Designing a minibinder against YlqD

This site on the YlqD protein mixes phenylalanines and other nonpolar side chains with lysines and glutamates. A binder must cover the oily patches while accommodating charges of both signs.

Target sequence: MKILQTVVVKQILTENSRNELLEKYRSKKRQLEKETDQLRFELRKFEKSKKFQPENVRKHFEKEIQMRQEKIKLLDFQCEQLHMLPLGSELKETEVQALIDVNVGDRWDELVNGKTIIIKDGIVAEIRER

Starting binder, 64 residues: SDLEELLAKFSDNPEVRAAIRELAKNPPLFRAFEKRVKSGASVEDELISLIVKLVVRSDADSDQ

Modelled complex:
């Protein structure tokens, strides 16, 4: 009988993967900064137009701005962590599903303790039983 | 209807017209908007909320 099992995928932090992750975080940050600037620009336009109550306009725009500022703070923290992690650190990347065989006589605790796939620079470097 | 009349008050603003157009194109979105207004939410607040989302949606493009 076959069942689905979640397999954790981790990557080994190398100079290359660190740089790729940093650029990914910086790209997300740049997009959030761009959106924040657009929201501030449009807020000023709506406040001057006086089509809506100024308090309501400010409330909704500031909520969206604050959410983005908090995401930027988290991204900055994540970049700092990436600079401080030693090379060779294992970082969780994703999870995948594997089909595994279940047979009479199998140890259930060994089956439910999923595997971990370790990737280094795009190559499977290790498949760990735990 | 009262909702259509209220929306017409704001139709001379380009961002509001865009929001109204998005409501017209998306029946589930319109029904959600209408439901919130019928439940007592302010039409103004719901329009502002939609406009804010459209401001960033057009720049970021849909994340489909």
């Amino acid at each position: 009988m076959k069942i689905l099992q979640t397999v954790v995928v981790k990557q080994i932090l190398t100079e290359n993967s660190r740089n790729e992750l940093l650029e990914k975080y910086r790209s997300k940050k740049r997009q959030l900064e761009k959106e924040t600037d657009q929201l501030r620009f449009e807020l000023r336009k709506f406040e001057k137009s006086k089509k809506f109550q100024p308090e309501n306009v400010r409330k909704h725009f500031e909520k969206e701005i604050q959410m983005r500022q908090e995401k930027i703070k988290l991204l900055d923290f994540q970049c700092e962590q990436l600079h401080m992690l030693p090379l060779g650190s294992e970082l969780k990347e994703t999870e995948v599903q594997a089909l595994i065989d279940v047979n009479v006589g199998d140890r259930w605790d060994e089956l439910v303790n999923g595997k971990t796939i370790i990737i280094k620079d795009g190559i499977v470097a290790e498949i760990r039983e735990r | 209807s009262d909702l259509e009349e209220l929306l017409a008050k704001f139709s001379d603003n380009p961002e509001v017209r865009a929001a109204i157009r998005e409501l017209a194109k998306n029946p589930p979105l319109f029904r959600a908007f209408e439901k919130r207004v019928k439940s007592g939410a302010s039409v103004e607040d719901e329009l502002i909320s939609l406009i804010v989302k459209l401001v960033v949606r057009s720049d970021a493009d849909s994340d489909q």

All structures and binding outcomes here are computed and would need testing at the bench. Each design mutates the incumbent, the best binder so far. Residues belong to the binder unless marked as the target's.

1. Is D45->H/V55->Y/A60->R a downgrade from the starting binder? Yes, a large predicted downgrade, with no reliable bound structure. In helix 4, D45 had hydrogen-bonded to target N56 and H60, V55 lay against target Q38, L39 and E42, and A60 had no steady partner. Lost hydrogen bonds or crowding by tyrosine could be responsible.

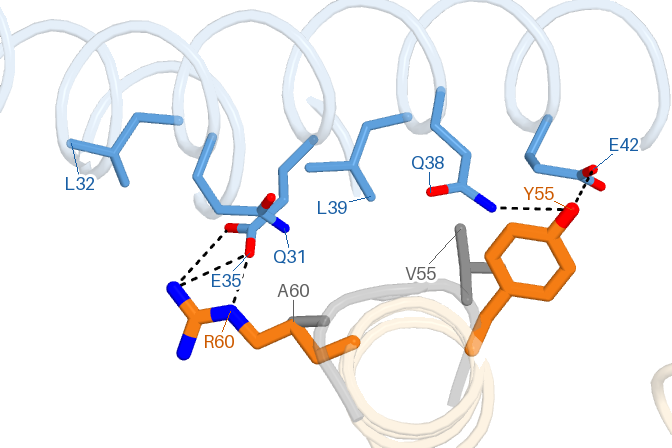
V55->Y/A60->R, with old side chains gray, new ones orange, and target residues, including E35, Q38, L39 and E42, blue. In every panel, a dashed line is a polar contact in that particular model; the text follows the consensus of the predictions, so the two can differ.

2. Is E15->L/D45->G/I51->W a help, a hindrance or neither? A major hindrance to predicted binding, leaving the binder's placement uncertain. Leucine cannot keep the salt bridge from E15, in helix 2, to target K45. Glycine may loosen helix 4, and tryptophan may not fit where I51 met target F46 and F52.

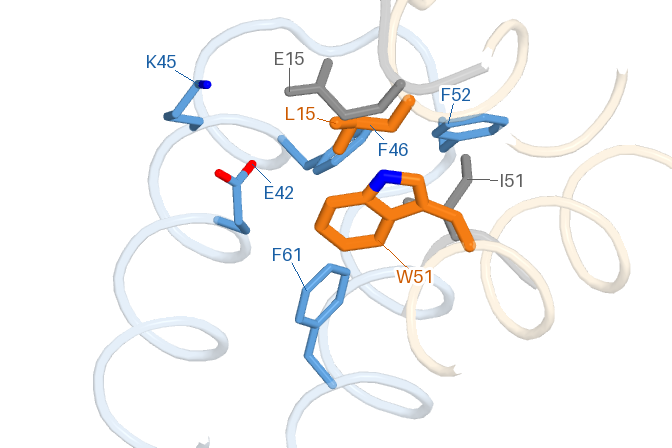
E15->L/I51->W overlaid on the earlier pose, with target K45, F46 and F52.

3. Does E15->A/E44->K/I51->D/A60->F make the association less stable? Yes, much less stable in the prediction, which settles on no clear complex. E44 of helix 4 had hydrogen-bonded to target N56 and the target Q53 backbone. Reversing its charge is one plausible cost; putting aspartate against the target's phenylalanines is another.

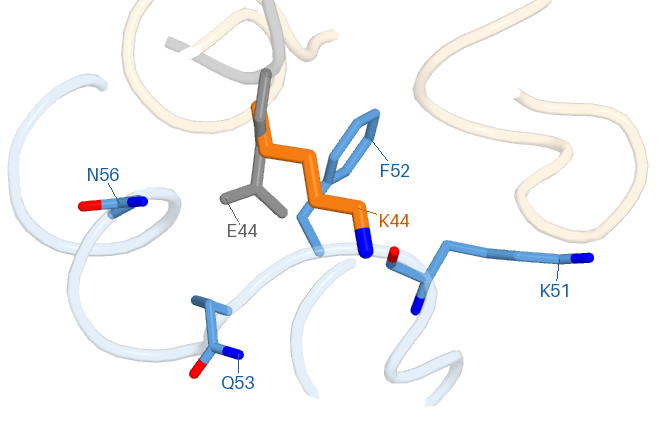
E44->K overlaid on the earlier pose, with target F52, Q53 and N56.

4. Should D12->Y/N13->F/I48->F/S49->T count as a downgrade? Yes, a steep computed downgrade, without a trustworthy pose. Loop residue D12 had paired with target K51, while I48 of helix 4 nestled among target F52, N56, V57 and H60. A rigid ring may fit that space poorly, although no mutation is isolated here.

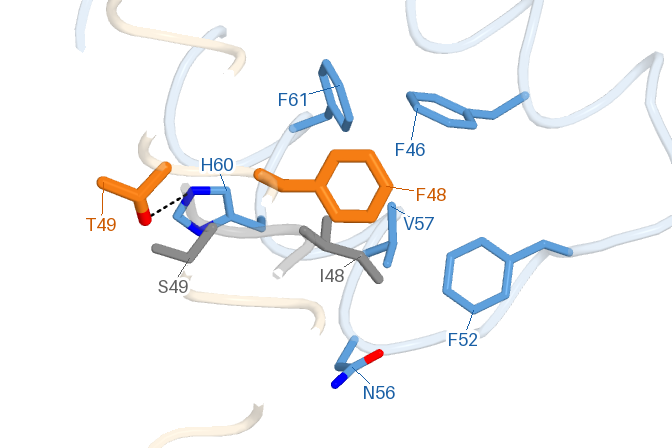
I48->F/S49->T with target F52, N56, V57 and H60.

5. What is the verdict on I48->L/S49->K/D59->V: help, hindrance or neither? A predicted help. Along helix 4, L48 keeps isoleucine's partners, K49 rests against target H60, which serine only grazed, and V59 newly reaches target K34, E35 and Q38. This wider coverage may outweigh the loss of D45's hydrogen bond to target N56. All three mutations enter the incumbent.

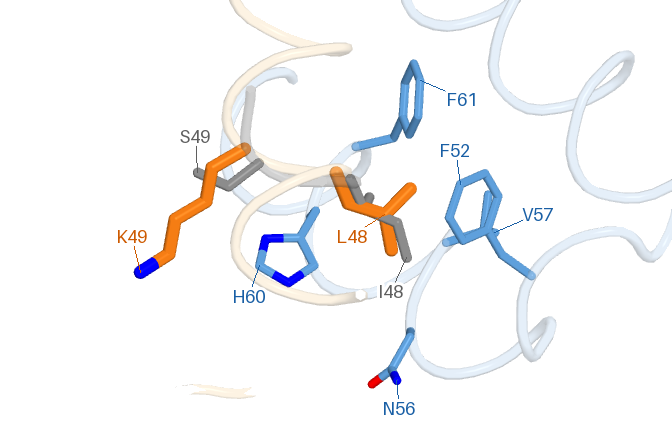
I48->L/S49->K with target F52, V57 and H60.

6. Does D12->E destabilize the association? No, computed stability is about the same. Aspartate in the incumbent's loop only brushes target K51, whereas the longer glutamate forms a salt bridge with it. Competition from water may leave that bridge worth little. The incumbent stays.

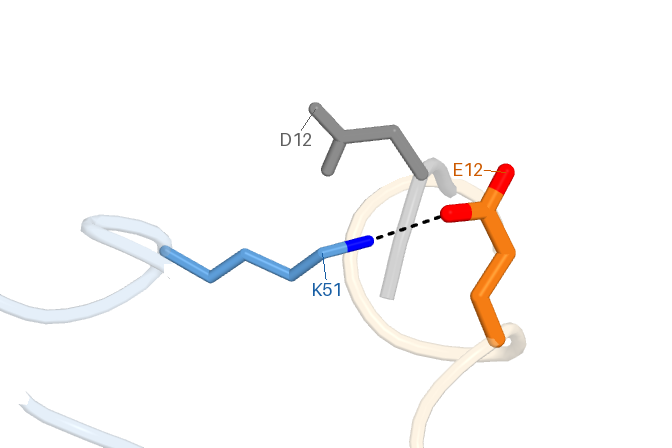
D12->E with target K51, the old binder overlaid on the new pose.

7. Is D45->E/V55->R/V56->I a step down from the incumbent? Yes, a long step down in predicted binding. E45 keeps a salt bridge to target K59 but lets go of target H60. R55 pairs with target E42, yet abandons target Q38 and L39 and approaches the like charge of target K45. These costs apparently exceed any benefit from I56 reaching target R68.

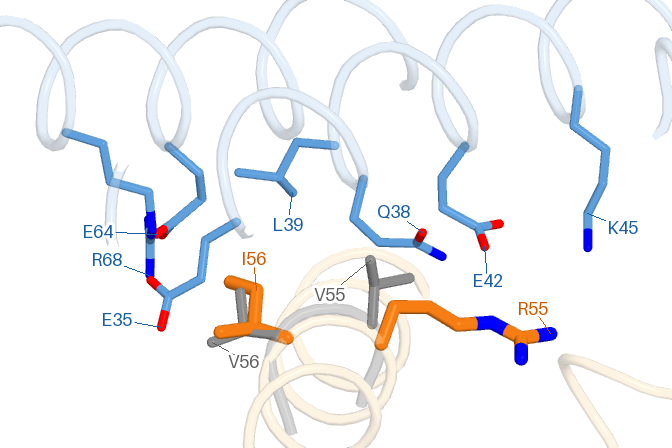
V55->R/V56->I with target L39, E42, K45 and R68.

8. Does D12->M/N13->Q/L48->H/V52->F help, hinder or do neither? It greatly hinders modelled binding, and no dependable pose emerges. Histidine brings polarity to L48's place beside target F52 and V57. Phenylalanine may overfill the space V52 occupied among target H60, F61 and E64. The loop mutations could also contribute.

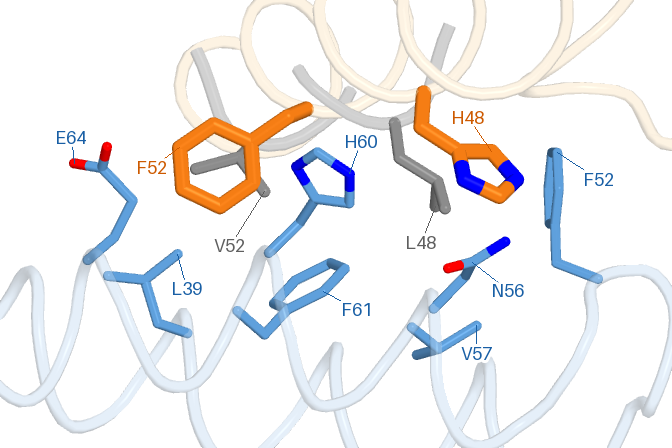
L48->H/V52->F overlaid on the earlier pose, with target F52, V57, H60 and F61.

9. Does D12->E/N13->L/E15->S/V56->I weaken the association? No, it is predicted to become more stable. In the loop, N13 had touched target K51; L13 spreads across target K45, F46, S49 and F52, plausibly shielding the rings from water. S15 hydrogen-bonds to target E42, and I56 adds target E64 and R68 to valine's contacts. The credit cannot be divided, and all four mutations carry forward.

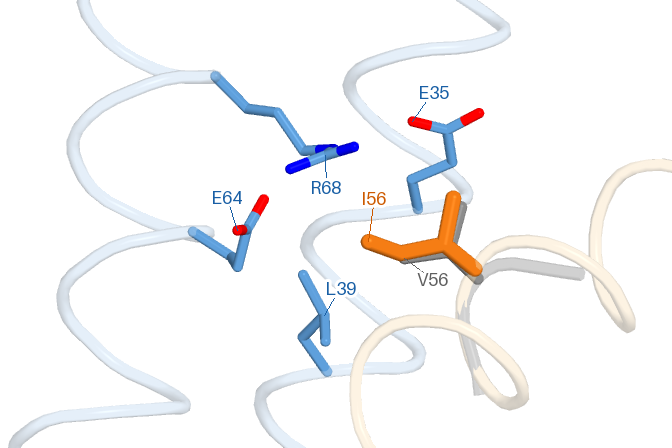
V56->I with target E35, L39, E64 and R68.

10. Should F10->W/L13->N/E44->T/I56->Y be considered a downgrade? Yes, a severe one in the prediction, which cannot place the binder reliably. F10, L13 and E44 all lay against target F52, so changing them together may dismantle the cluster around that ring. Tyrosine may also be too bulky at position 56.

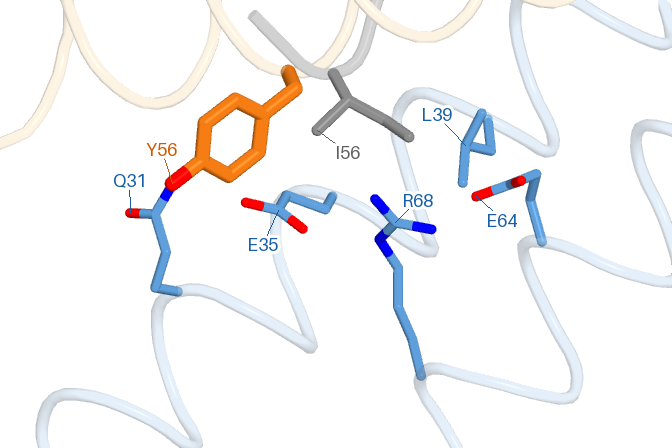
I56->Y with target E35, L39, E64 and R68.

11. Is K49->R/I56->K/D63->L a help, a hindrance or neither? A large computed hindrance. R49 only skims target H60, and L63 exchanges a salt bridge with target K34 for packing. K56 loses isoleucine's contacts with target E35, L39 and E64 and sits beside target R68, where repulsion is likely.

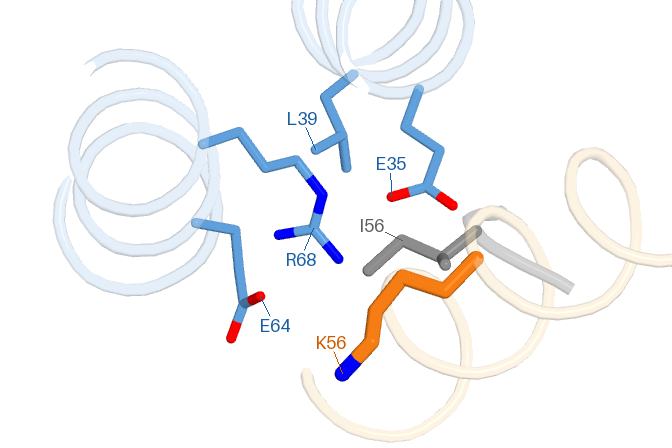
I56->K with target E35, L39, E64 and R68.

12. Does K9->E make the complex less stable? No, it becomes more stable in the model. K9, in helix 1, had no lasting target contact. E9 makes a backbone hydrogen bond to target K51, and neighbouring F10 now touches that lysine too. Swapping positive charge for negative probably eases their approach. E9 joins the incumbent.

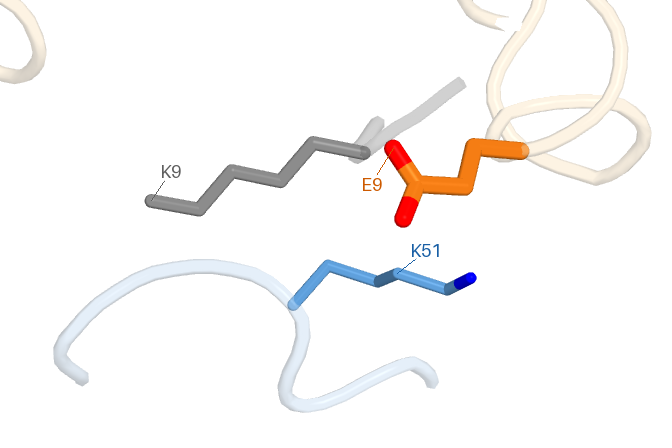
K9->E with target K51, the old binder overlaid on the new pose.

13. Is D45->F/I51->V/D63->S a downgrade? Yes, a predicted downgrade. F45 still touches target H60 but loses the hydrogen bond to it and the salt bridge to target K59. S63 trades the bridge to target K34 for a hydrogen bond to target Q31. V51 retains target F46, so the lost charge pairs are a plausible cause.

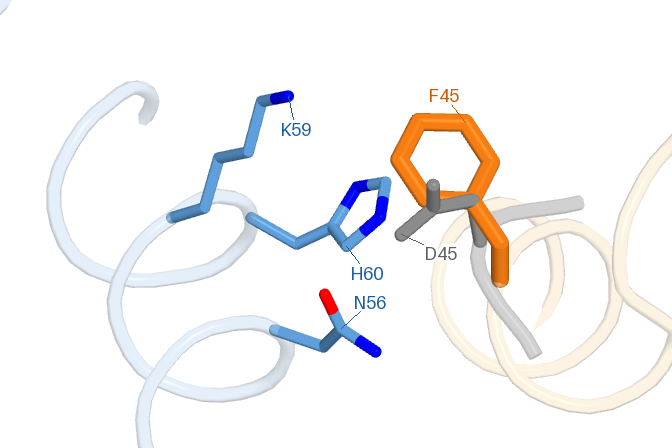
D45->F with target N56, K59 and H60.

14. What is the verdict on L13->W: help, hindrance or neither? A hindrance to computed binding. Tryptophan keeps most of leucine's partners but misses target F52. E9's hydrogen bond to target K51 and L48's contact with target F46 also disappear, suggesting that the large ring shifts the surrounding interface.

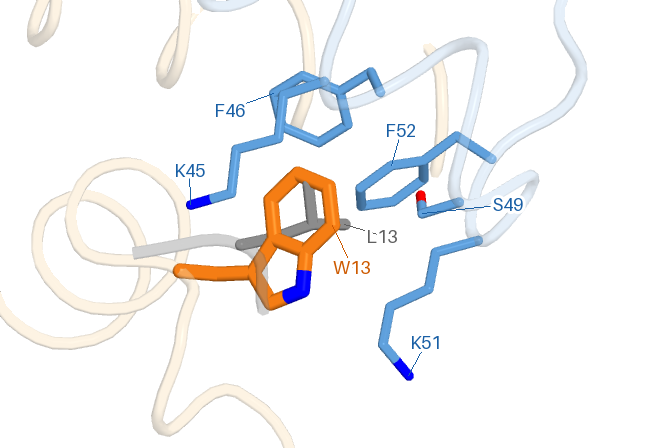
L13->W with target K45, F46, S49, K51 and F52.

15. Does E44->R/D45->S/V52->W destabilize the association? Yes, predicted stability falls sharply, and the bound arrangement is unresolved. The design removes the acids that engaged target Q53, N56, K59 and H60. Tryptophan may also crowd target H60 and F61, where valine fitted.

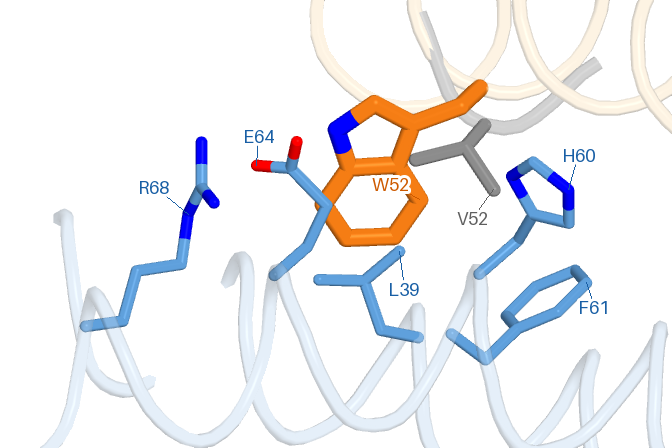
V52->W overlaid on the earlier pose, with target H60, F61 and E64.

16. Should L13->H/E44->D/V52->E/I56->F count as a downgrade? Yes, a large modelled downgrade, with no pose firm enough to reveal new contacts. Three aliphatic side chains that lay against the target become polar, charged or aromatic. E52 might repel target E64, and the shorter D44 might miss glutamate's hydrogen bonds.

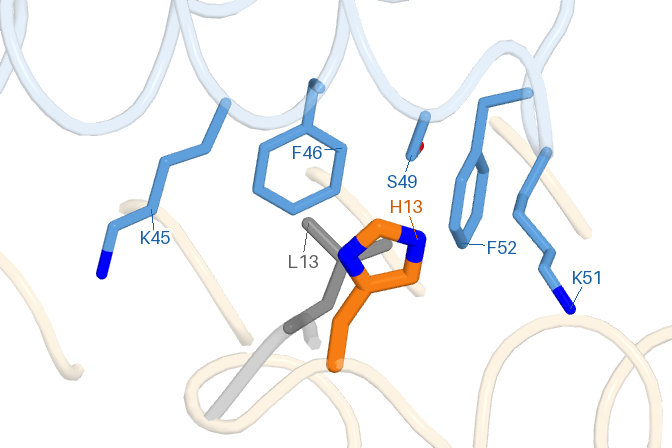
L13->H overlaid on the earlier pose, with target F46, S49 and F52.

17. Does E12->R/K49->R/I51->F help, hinder or do neither? It strongly hinders predicted binding. R12 turns a salt bridge with target K51 into a meeting of like charges, and E9's hydrogen bond to that lysine vanishes. R49 again scarcely reaches target H60. F51 adds contacts with target E42 and F61, but these do not rescue the design.

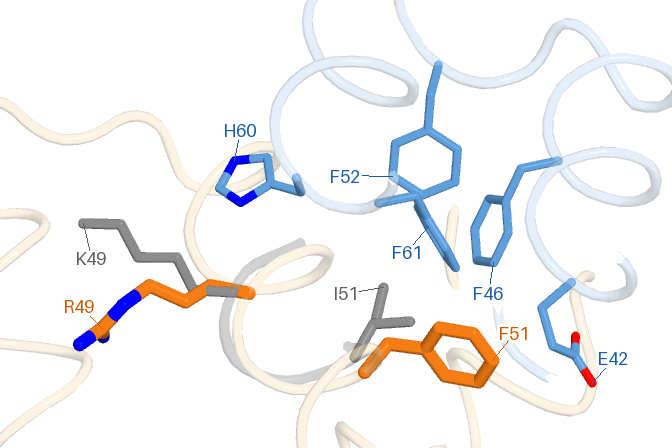
I51->F/K49->R with target E42, F46, H60 and F61.

The overall best is design 12, predicted to bind far better than the start, with a confidently modelled interface. It carries K9->E/D12->E/N13->L/E15->S/I48->L/S49->K/V56->I/D59->V.

Final sequence: SDLEELLAEFSELPSVRAAIRELAKNPPLFRAFEKRVKSGASVEDELLKLIVKLVIRSVADSDQ

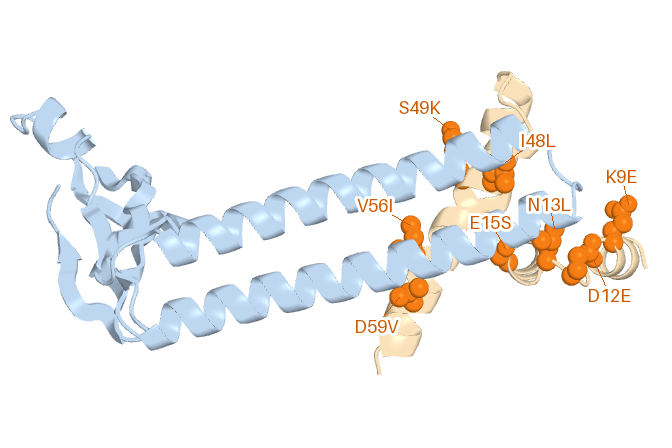
The final complex, target pale blue and binder pale orange, with side chains that differ from the start as orange spheres.

The predictions favor a nonpolar centre, with F10, L13, V16, L47, L48 and I51 covering target F46 and F52. Compact, branched side chains at 52, 55, 56 and 59 extend the interface along helix 4. Around them, the favored pattern is acids at 9 and 12 near target K51, at 45 near target K59 and at 63 near target K34. S15 and E44 supply hydrogen bonds, and K49 lies against target H60.

The predictions disfavor tryptophan at 13. With less certainty, because these mutations come in groups, they also disfavor aromatic or charged replacements at 48, 51, 52, 55 and 56, arginine at 12 or 49, and removal of the acids at 44, 45 and 63.